Changing a minibinder one residue at a time

The target is a pyridoxamine 5'-phosphate oxidase N-terminal domain-containing protein from the Terrabacteria group.

Target sequence: MSEPGSFGLLEGHRYMRLTTFRRSGEAVPTTVWFALVEGRAYVFTSANSGKAKRIRNNPHVTLKPSNFRGRPRARSSVEAEARLMDKNEEEMPNRAIDQKYGWQYRLFNYVLGLPKNPPEHVFLELRPTGDPG

Starting binder sequence: MSEKEFIKMKLEEIIDESDALIERAKENHKDQPKTMKMYIRETKKLKKEVKKAYKKGKINKKNFIKFVSKYVVLKQYILS

Computed backbone of the complex, before any changes:
């Protein structure tokens, strides 16, 4: 059984390059934490981030596994569709991120003094292009 | 590996990764300059504190945990 538009290449990786696009078509790569659940990827990001604004305008993105230094961990990328999740949808991606990162994510949520005024965050849900929404 | 060697290795890791993390802050948050500048400032501040502790060659467990925790939290914010 083939799996066109699957996120299999992201399995086992902590970070990915999430590339979003400006209205001009300019590619804007960012390196982000993510979690995989049932064939979809979830990214926690600032609600006013450039990537969130770009996704509101153009939900087509590409994903490629990466290390935190921004170096790719695969030669190919996957096309995906992204959306900003509503607050009432956040319980599941919070659990997924907690399961993947454990105590590190719990420290992040606890806010051990940095940054003092963290920006408001939202989750992005990413599905492979062609996956039913 | 001894506890002292492990602590030294983790402090070295924070120092070594800090410049790359500053680059991720510029990359990920360039469209929010206040946020970007704050993450860069906090990363540089942490790097300086860690380098000072590393040069002294002694660090108590409480300060070690503080450095690692600040680094983990900062890294997670920057890579968000």
């Amino acid at each position: 059984m083939s799996e066109p538009g699957s996120f299999g290449l992201l399995e086992g990786h902590r970070y990915m390059r999430l590339t979003t696009f400006r209205r001009s078509g300019e590619a804007v790569p960012t390196t982000v934490w993510f979690a995989l659940v049932e064939g979809r990827a979830y990214v926690f990001t600032s609600a006013n981030s450039g990537k969130a604004k770009r996704i509101r305008n153009n939900p087509h993105v590409t994903l490629k596994p990466s290390n935190f230094r921004g170096r790719p961990r695969a030669r190919s990328s996957v096309e995906a569709e992204a959306r900003l999740m509503d607050k009432n949808e956040e319980e599941m991606p919070n659990r997924a991120i907690d399961q993947k990162y454990g105590w590190q994510y719990r420290l992040f949520n606890y806010v051990l003094g940095l940054p003092k005024n963290p920006p408001e965050h939202v989750f992005l849900e990413l599905r492979p292009t062609g996956d039913p929404g | 590996m001894s506890e002292k060697e492990f602590i030294k290795m983790k402090l070295e890791e924070i120092i070594d990764e800090s410049d790359a993390l500053i680059e991720r802050a510029k990359e990920n948050h360039k469209d929010q300059p206040k946020t970007m500048k704050m993450y860069i400032r906090e990363t540089k501040k942490l790097k300086k504190e860690v380098k000072k502790a590393y040069k002294k060659g002694k660090i108590n467990k409480k300060n070690f945990i503080k450095f690692v925790s600040k680094y983990v939290v900062l890294k997670q914010y920057i890579l968000s």

Every structure and every change in binding described here is a computed prediction, with no measurement behind it.

What does Y39F do in the binder's second helix? Prediction: the candidate scores above the starting design and becomes the parent, the best design so far, on which the next change is made. Tyr39 only grazes target Pro119, and without the hydroxyl, Phe39 has no lasting target contact. Elsewhere, binder Tyr77 trades target Leu114 for Leu112, binder Met38 leaves target Pro115, and binder Gln32 loses a hydrogen bond to the target's Gly50 backbone. Any benefit appears to be indirect.

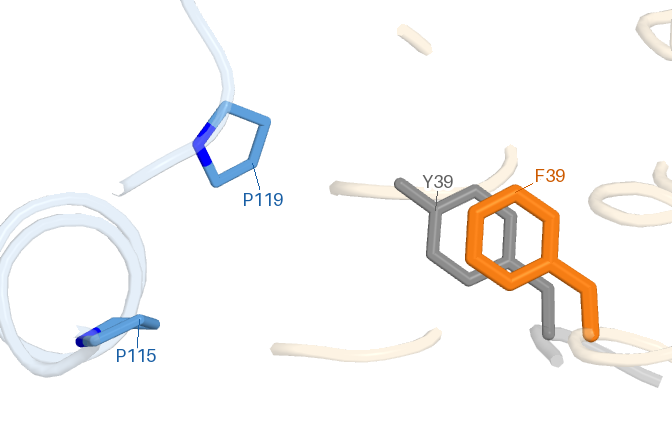
Y39F with target Pro115 and Pro119; close-ups show the old side chain in gray, the new one in orange and target residues in blue. Here and below, any dashes link polar atoms that lie close in one sampled model; the text follows the consensus of the predictions, so the two can differ.

How does R24L fare in the first helix? Prediction: it scores far below the parent and is discarded. Arg24 lies against target Thr31 and Arg69 and hydrogen-bonds to the Arg69 backbone. Leucine, shorter and unable to make that bond, reaches only target Phe68. Binder Glu27 also loses its hold on target Pro29 and Thr31, and binder Val72 leaves target Trp103. Arginine's reach and polar tip probably anchor this stretch of helix.

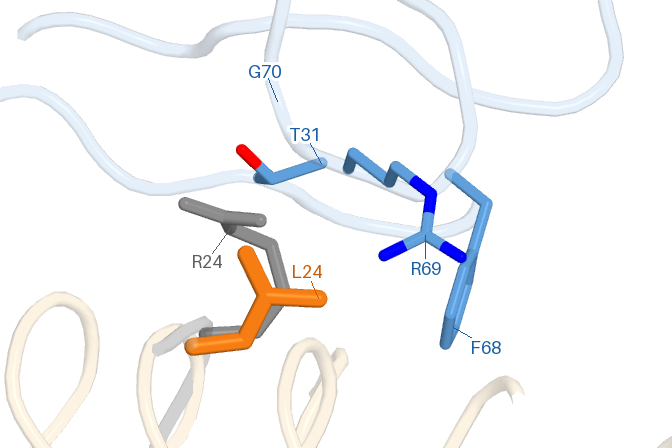
R24L with target Thr31, Phe68, Arg69 and Gly70.

What happens with S69G, in the third helix? Prediction: the candidate falls below the parent, so serine stays. Either residue merely brushes target Leu107. Binder Tyr77 gains target His121, but binder Val73 loses Leu107 and binder Glu27 loses Pro29. Glycine tends to destabilize helices, which could loosen the neighboring contacts.

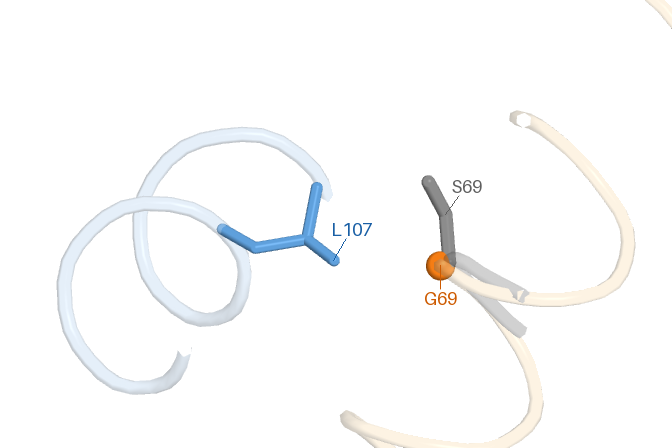
S69G with target Leu107.

What about Q32E, in the loop after the first helix? Prediction: this one scores above the parent and replaces it. Gln32 rests against target Ser49 and hydrogen-bonds to the Asn48 backbone. Glu32 keeps the Ser49 contact but bonds to the Gly50 backbone instead. Gly50 begins a target helix, where exposed backbone NH groups often welcome a negative charge, a plausible reason for the gain.

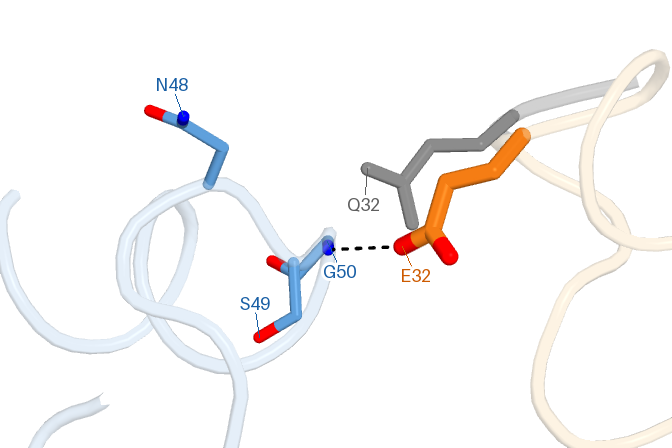
Q32E with target Asn48, Ser49 and Gly50.

Where does Y77I, in the third helix, leave the design? Prediction: it scores about level with the parent and is not kept. Tyr77 touches target Phe108 and Leu112, whereas isoleucine keeps only Phe108, and binder Ser80 loses a backbone hydrogen bond to target Thr45. A smaller hydrophobic side chain seems to be enough here.

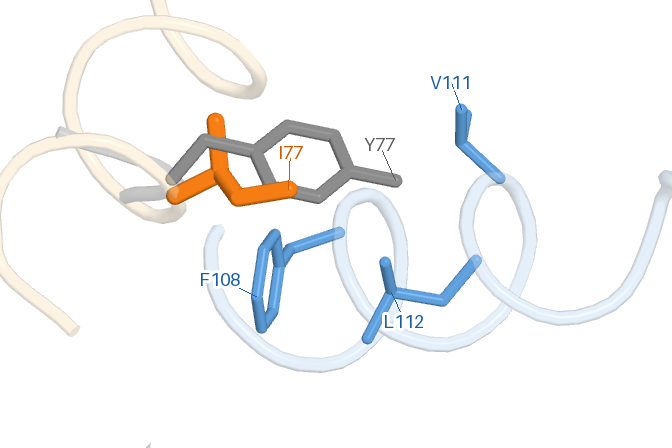
Y77I with target Phe108, Val111 and Leu112.

How does the neighboring change, Q76M, compare? Prediction: the candidate comes out above the parent and is carried forward. Gln76 sits against target Trp33 and Phe108. Methionine keeps both and adds Tyr105, while binder Ser80 gains contact with target Phe44. A flexible, nonpolar side chain likely suits these aromatic surroundings better than an amide, which is costly to bury without hydrogen-bond partners.

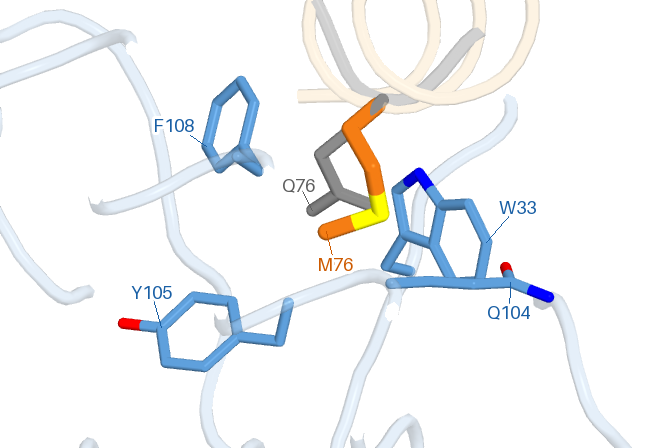
Q76M with target Trp33, Gln104, Tyr105 and Phe108.

What follows from Y71E, also in the third helix? Prediction: there is no clear difference in score, and the parent stands. Tyr71 has only a glancing contact with target Phe68, and glutamate makes no steady contact at all. A salt bridge appears between binder Asp16 and target Arg69 without a net gain. Position 71 seems peripheral to the interface.

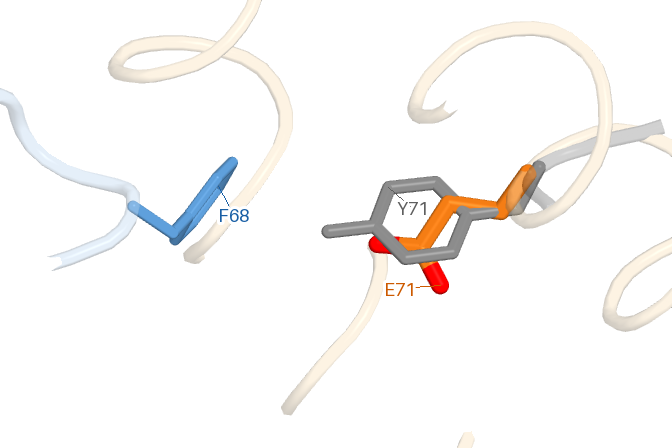
Y71E with target Phe68.

What is the effect of E17S in the first helix? Prediction: it scores roughly the same as the parent and is set aside. Serine touches target Phe68 just as glutamate does, although binder Ser80 slips off target Phe44. The contact at position 17 apparently needs neither a long side chain nor a charge.

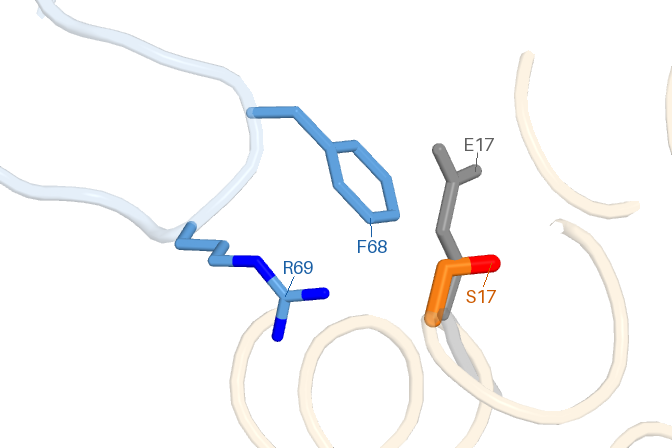
E17S with target Phe68 and Arg69.

How does S80D do at the binder's C-terminus? Prediction: the candidate scores below the parent and is dropped. Ser80 touches target Phe44 and hydrogen-bonds through its backbone to target Lys51. Aspartate keeps that bond, exchanges Phe44 for Thr45 and adds a hydrogen bond to target His121. The cost of partly burying another charge beside the terminal carboxylate may outweigh the new bond.

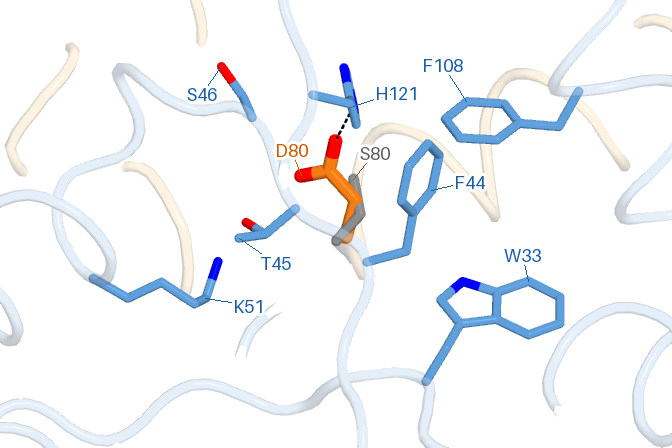
S80D with target Trp33, Phe44, Thr45, Ser46, Lys51, Phe108 and His121.

What comes of A20L in the first helix? Prediction: it lands below the parent, and alanine remains. Both residues lie against target Phe68 and Arg69. With leucine, binder Arg24 gains a hydrogen bond to the target's Phe68 backbone, but binder Glu27 loses Pro29 and binder Ser80 loses Phe44. Leucine finds no new partner, and its branched hydrocarbon end may nudge the binder out of position.

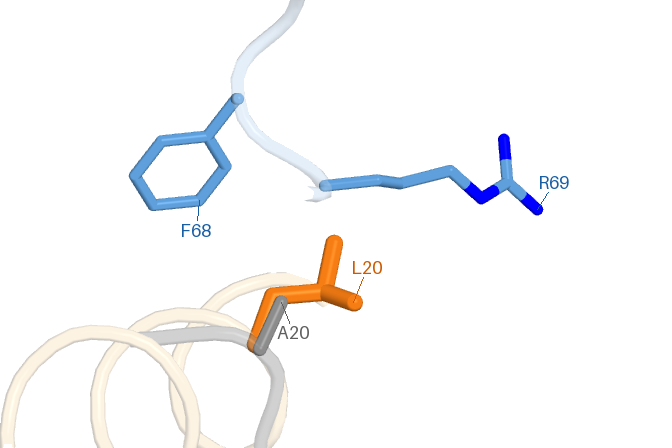
A20L with target Phe68 and Arg69.

And L79M, at the end of the third helix? Prediction: the score is essentially unchanged, so leucine is retained. Both side chains nestle against target Tyr15, Thr31 and Phe68, and both residues make a backbone-to-backbone hydrogen bond with target Trp33. With methionine, the backbone makes a further bond to Trp33, while binder Arg24 loses target Gly70. Either hydrophobic side chain appears to fill this site adequately.

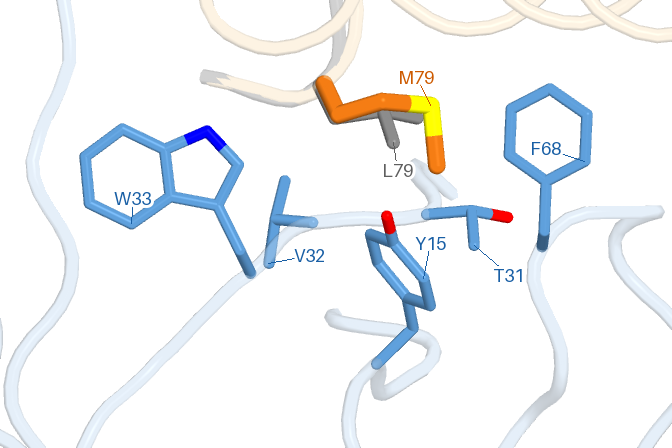
L79M with target Tyr15, Thr31, Val32, Trp33 and Phe68.

How does V68A play out in the third helix? Prediction: the candidate is on a par with the parent and goes no further. Val68 just skims target Trp103, and alanine has no consistent target contact. So faint a contact probably contributes little.

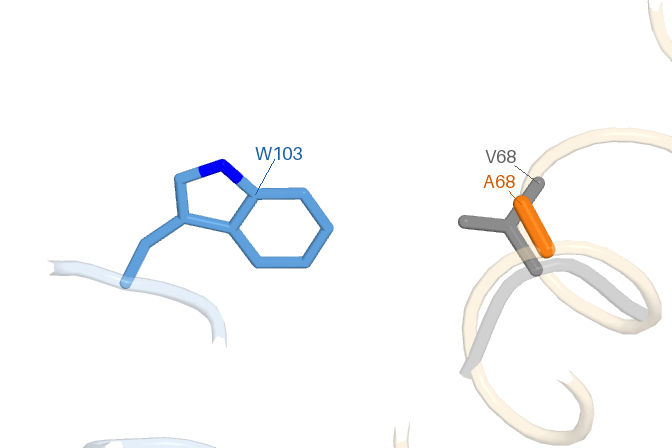
V68A with target Trp103.

What of V72T, a turn farther along? Prediction: it scores neither clearly above nor below the parent, which keeps its valine. Threonine has nearly the same shape and meets the same target residues, Trp103, Gln104 and Leu107. That shared shape may be why a hydroxyl can stand in for a methyl group.

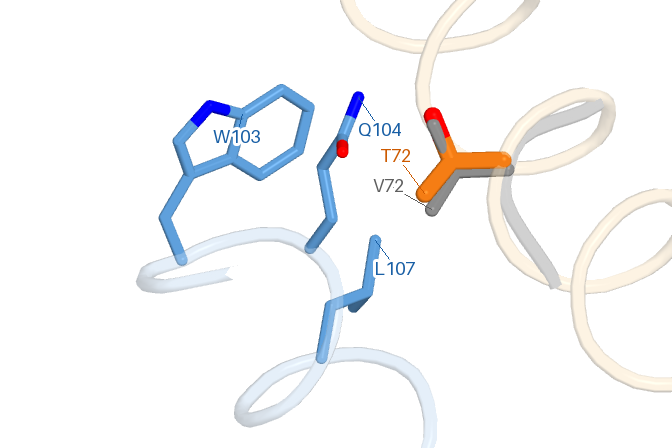
V72T with target Trp103, Gln104 and Leu107.

What does K75M bring to the third helix? Prediction: the score stays about even, and the change is not adopted. Lys75 hydrogen-bonds to target Tyr15 and leans on target Phe68. Methionine gives up both interactions and only brushes target Tyr15 and Gln104, suggesting that the lysine's contacts are dispensable.

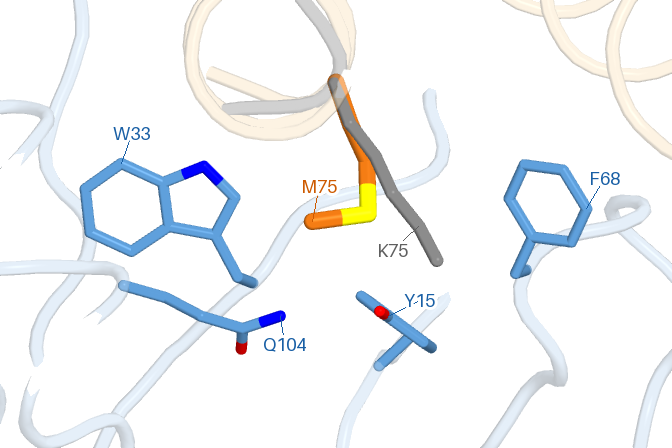
K75M with target Tyr15, Trp33, Phe68 and Gln104.

How does K75Y, at the same position, compare? Prediction: it roughly matches the parent's score, and lysine stays. Tyrosine lies against target Tyr15 and Phe68 and hydrogen-bonds to target Gln104, replacing lysine's bond to Tyr15. With charged, aliphatic and aromatic residues all scoring alike, this position looks permissive.

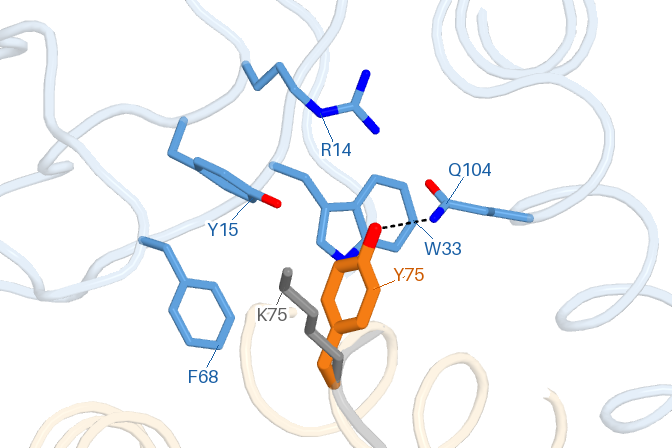
K75Y with target Arg14, Tyr15, Trp33, Phe68 and Gln104.

What happens with K30Y, in the loop after the first helix? Prediction: the candidate scores below the parent and is left behind. Lys30 sits near target Arg22, a like charge, and tyrosine removes that pairing while hardly contacting Arg22. However, binder Arg24 loses side-chain contact with target Arg69 and Gly70, and binder Glu32 loses its hydrogen bond to target Gly50. The ring may shift the loop, costing more than the relief of repulsion is worth.

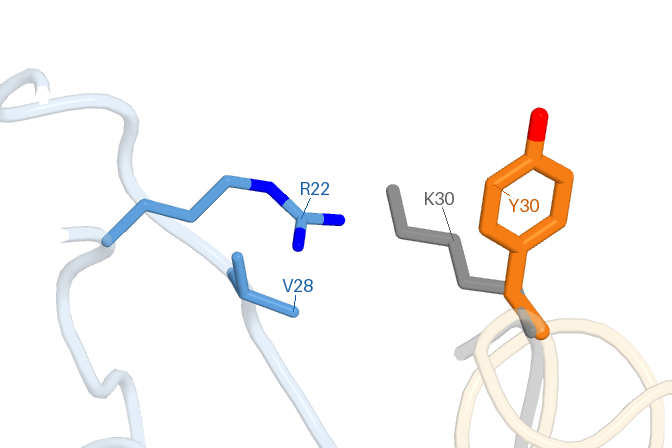
K30Y with target Arg22 and Val28.

Where does E27R, late in the first helix, come out? Prediction: it scores close to the parent and is not taken up. Glu27 touches target Pro29 and hydrogen-bonds to target Thr31, whereas arginine only grazes Pro29 and Thr30. Binder Arg24 loses its close fit against Thr31 and Gly70 but takes over hydrogen bonding to Thr31, which may compensate.

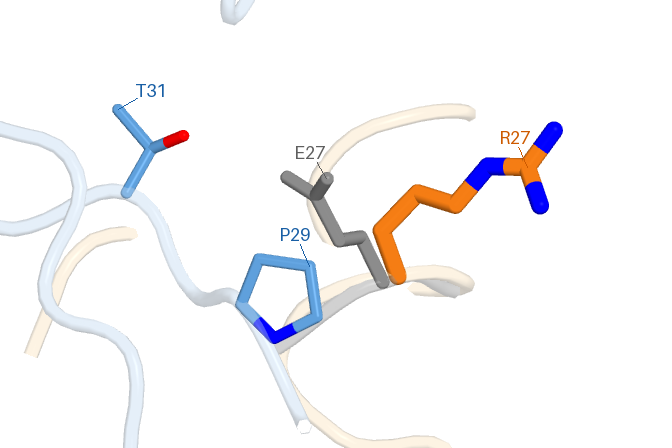
E27R with target Pro29 and Thr31.

What is the result of D16E in the first helix? Prediction: the score hardly moves, and aspartate remains. Both acids have only marginal contact with target Arg69, so lengthening the side chain creates no steady interaction.

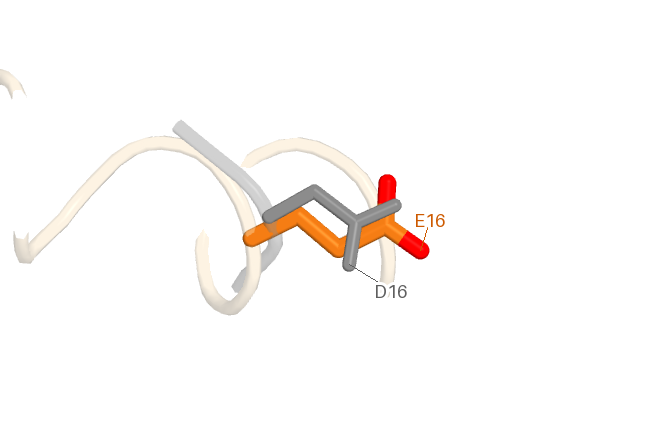
D16E, with no target residue near enough to be drawn.

How does A20D fare in the same helix? Prediction: it scores about even with the parent, which is retained. Aspartate keeps alanine's contacts with target Phe68 and Arg69 and adds a salt bridge to Arg69. Since leucine scores lower here and aspartate does not, the salt bridge may be offsetting the cost of a larger side chain.

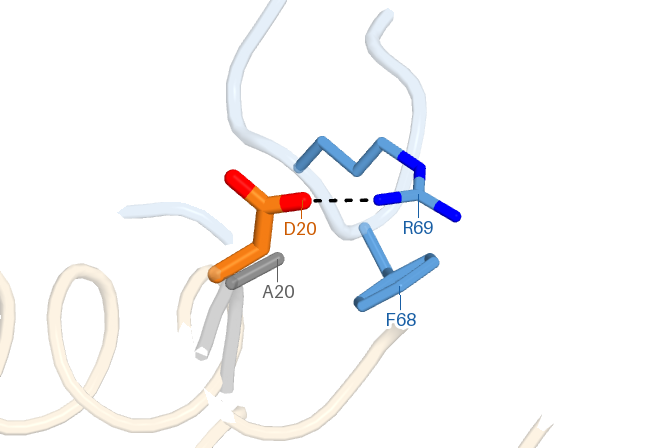
A20D with target Phe68 and Arg69.

The best design overall combines Y39F, Q32E and Q76M. It scores far above the starting design, and its interface is predicted with confidence.

Final binder sequence: MSEKEFIKMKLEEIIDESDALIERAKENHKDEPKTMKMFIRETKKLKKEVKKAYKKGKINKKNFIKFVSKYVVLKMYILS

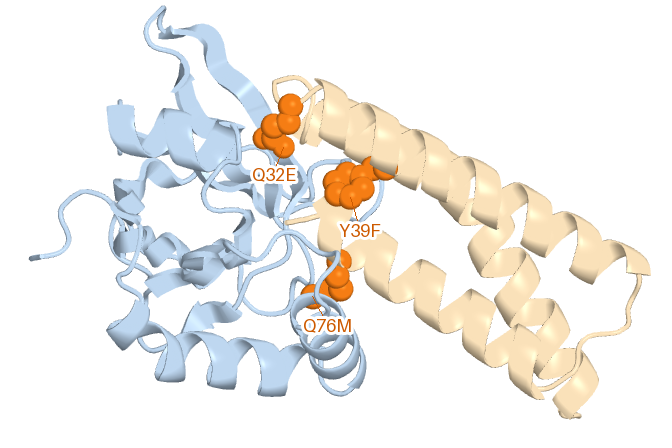
The final complex, with the target in pale blue, the binder in pale orange and the side chains that differ from the start as orange spheres.

What does this target want from a binder? Along the first helix and its loop, the predictions favor polar anchors: Arg24 reaching the target's Arg69 backbone, and Glu32 meeting the Gly50 backbone. Binder Asn28 also bonds to the target's Thr31 backbone, and binder Asp31 forms salt bridges with target Arg22 and Arg54, although neither position is varied here. Away from direct contact, phenylalanine is preferred to tyrosine at binder position 39.

Along the third helix, the predictions favor mostly hydrophobic side chains. Methionine at 76 fits among target Trp33, Tyr105 and Phe108, leucine or methionine at 79 fits against Tyr15, Thr31 and Phe68, and tyrosine or isoleucine at 77 meets Phe108. Valine or threonine serves at 72, beside target Trp103 and Leu107. Binder positions 16, 17, 27, 68, 71 and 75 tolerate the alternatives tried.

The predictions argue most strongly against replacing Arg24 with leucine, and also against leucine at 20, tyrosine at 30, glycine at 69 and aspartate at 80. A new hydrogen bond or salt bridge does not by itself raise predicted binding, so the favored designs pair a good local fit with an undisturbed hold on the rest of the target.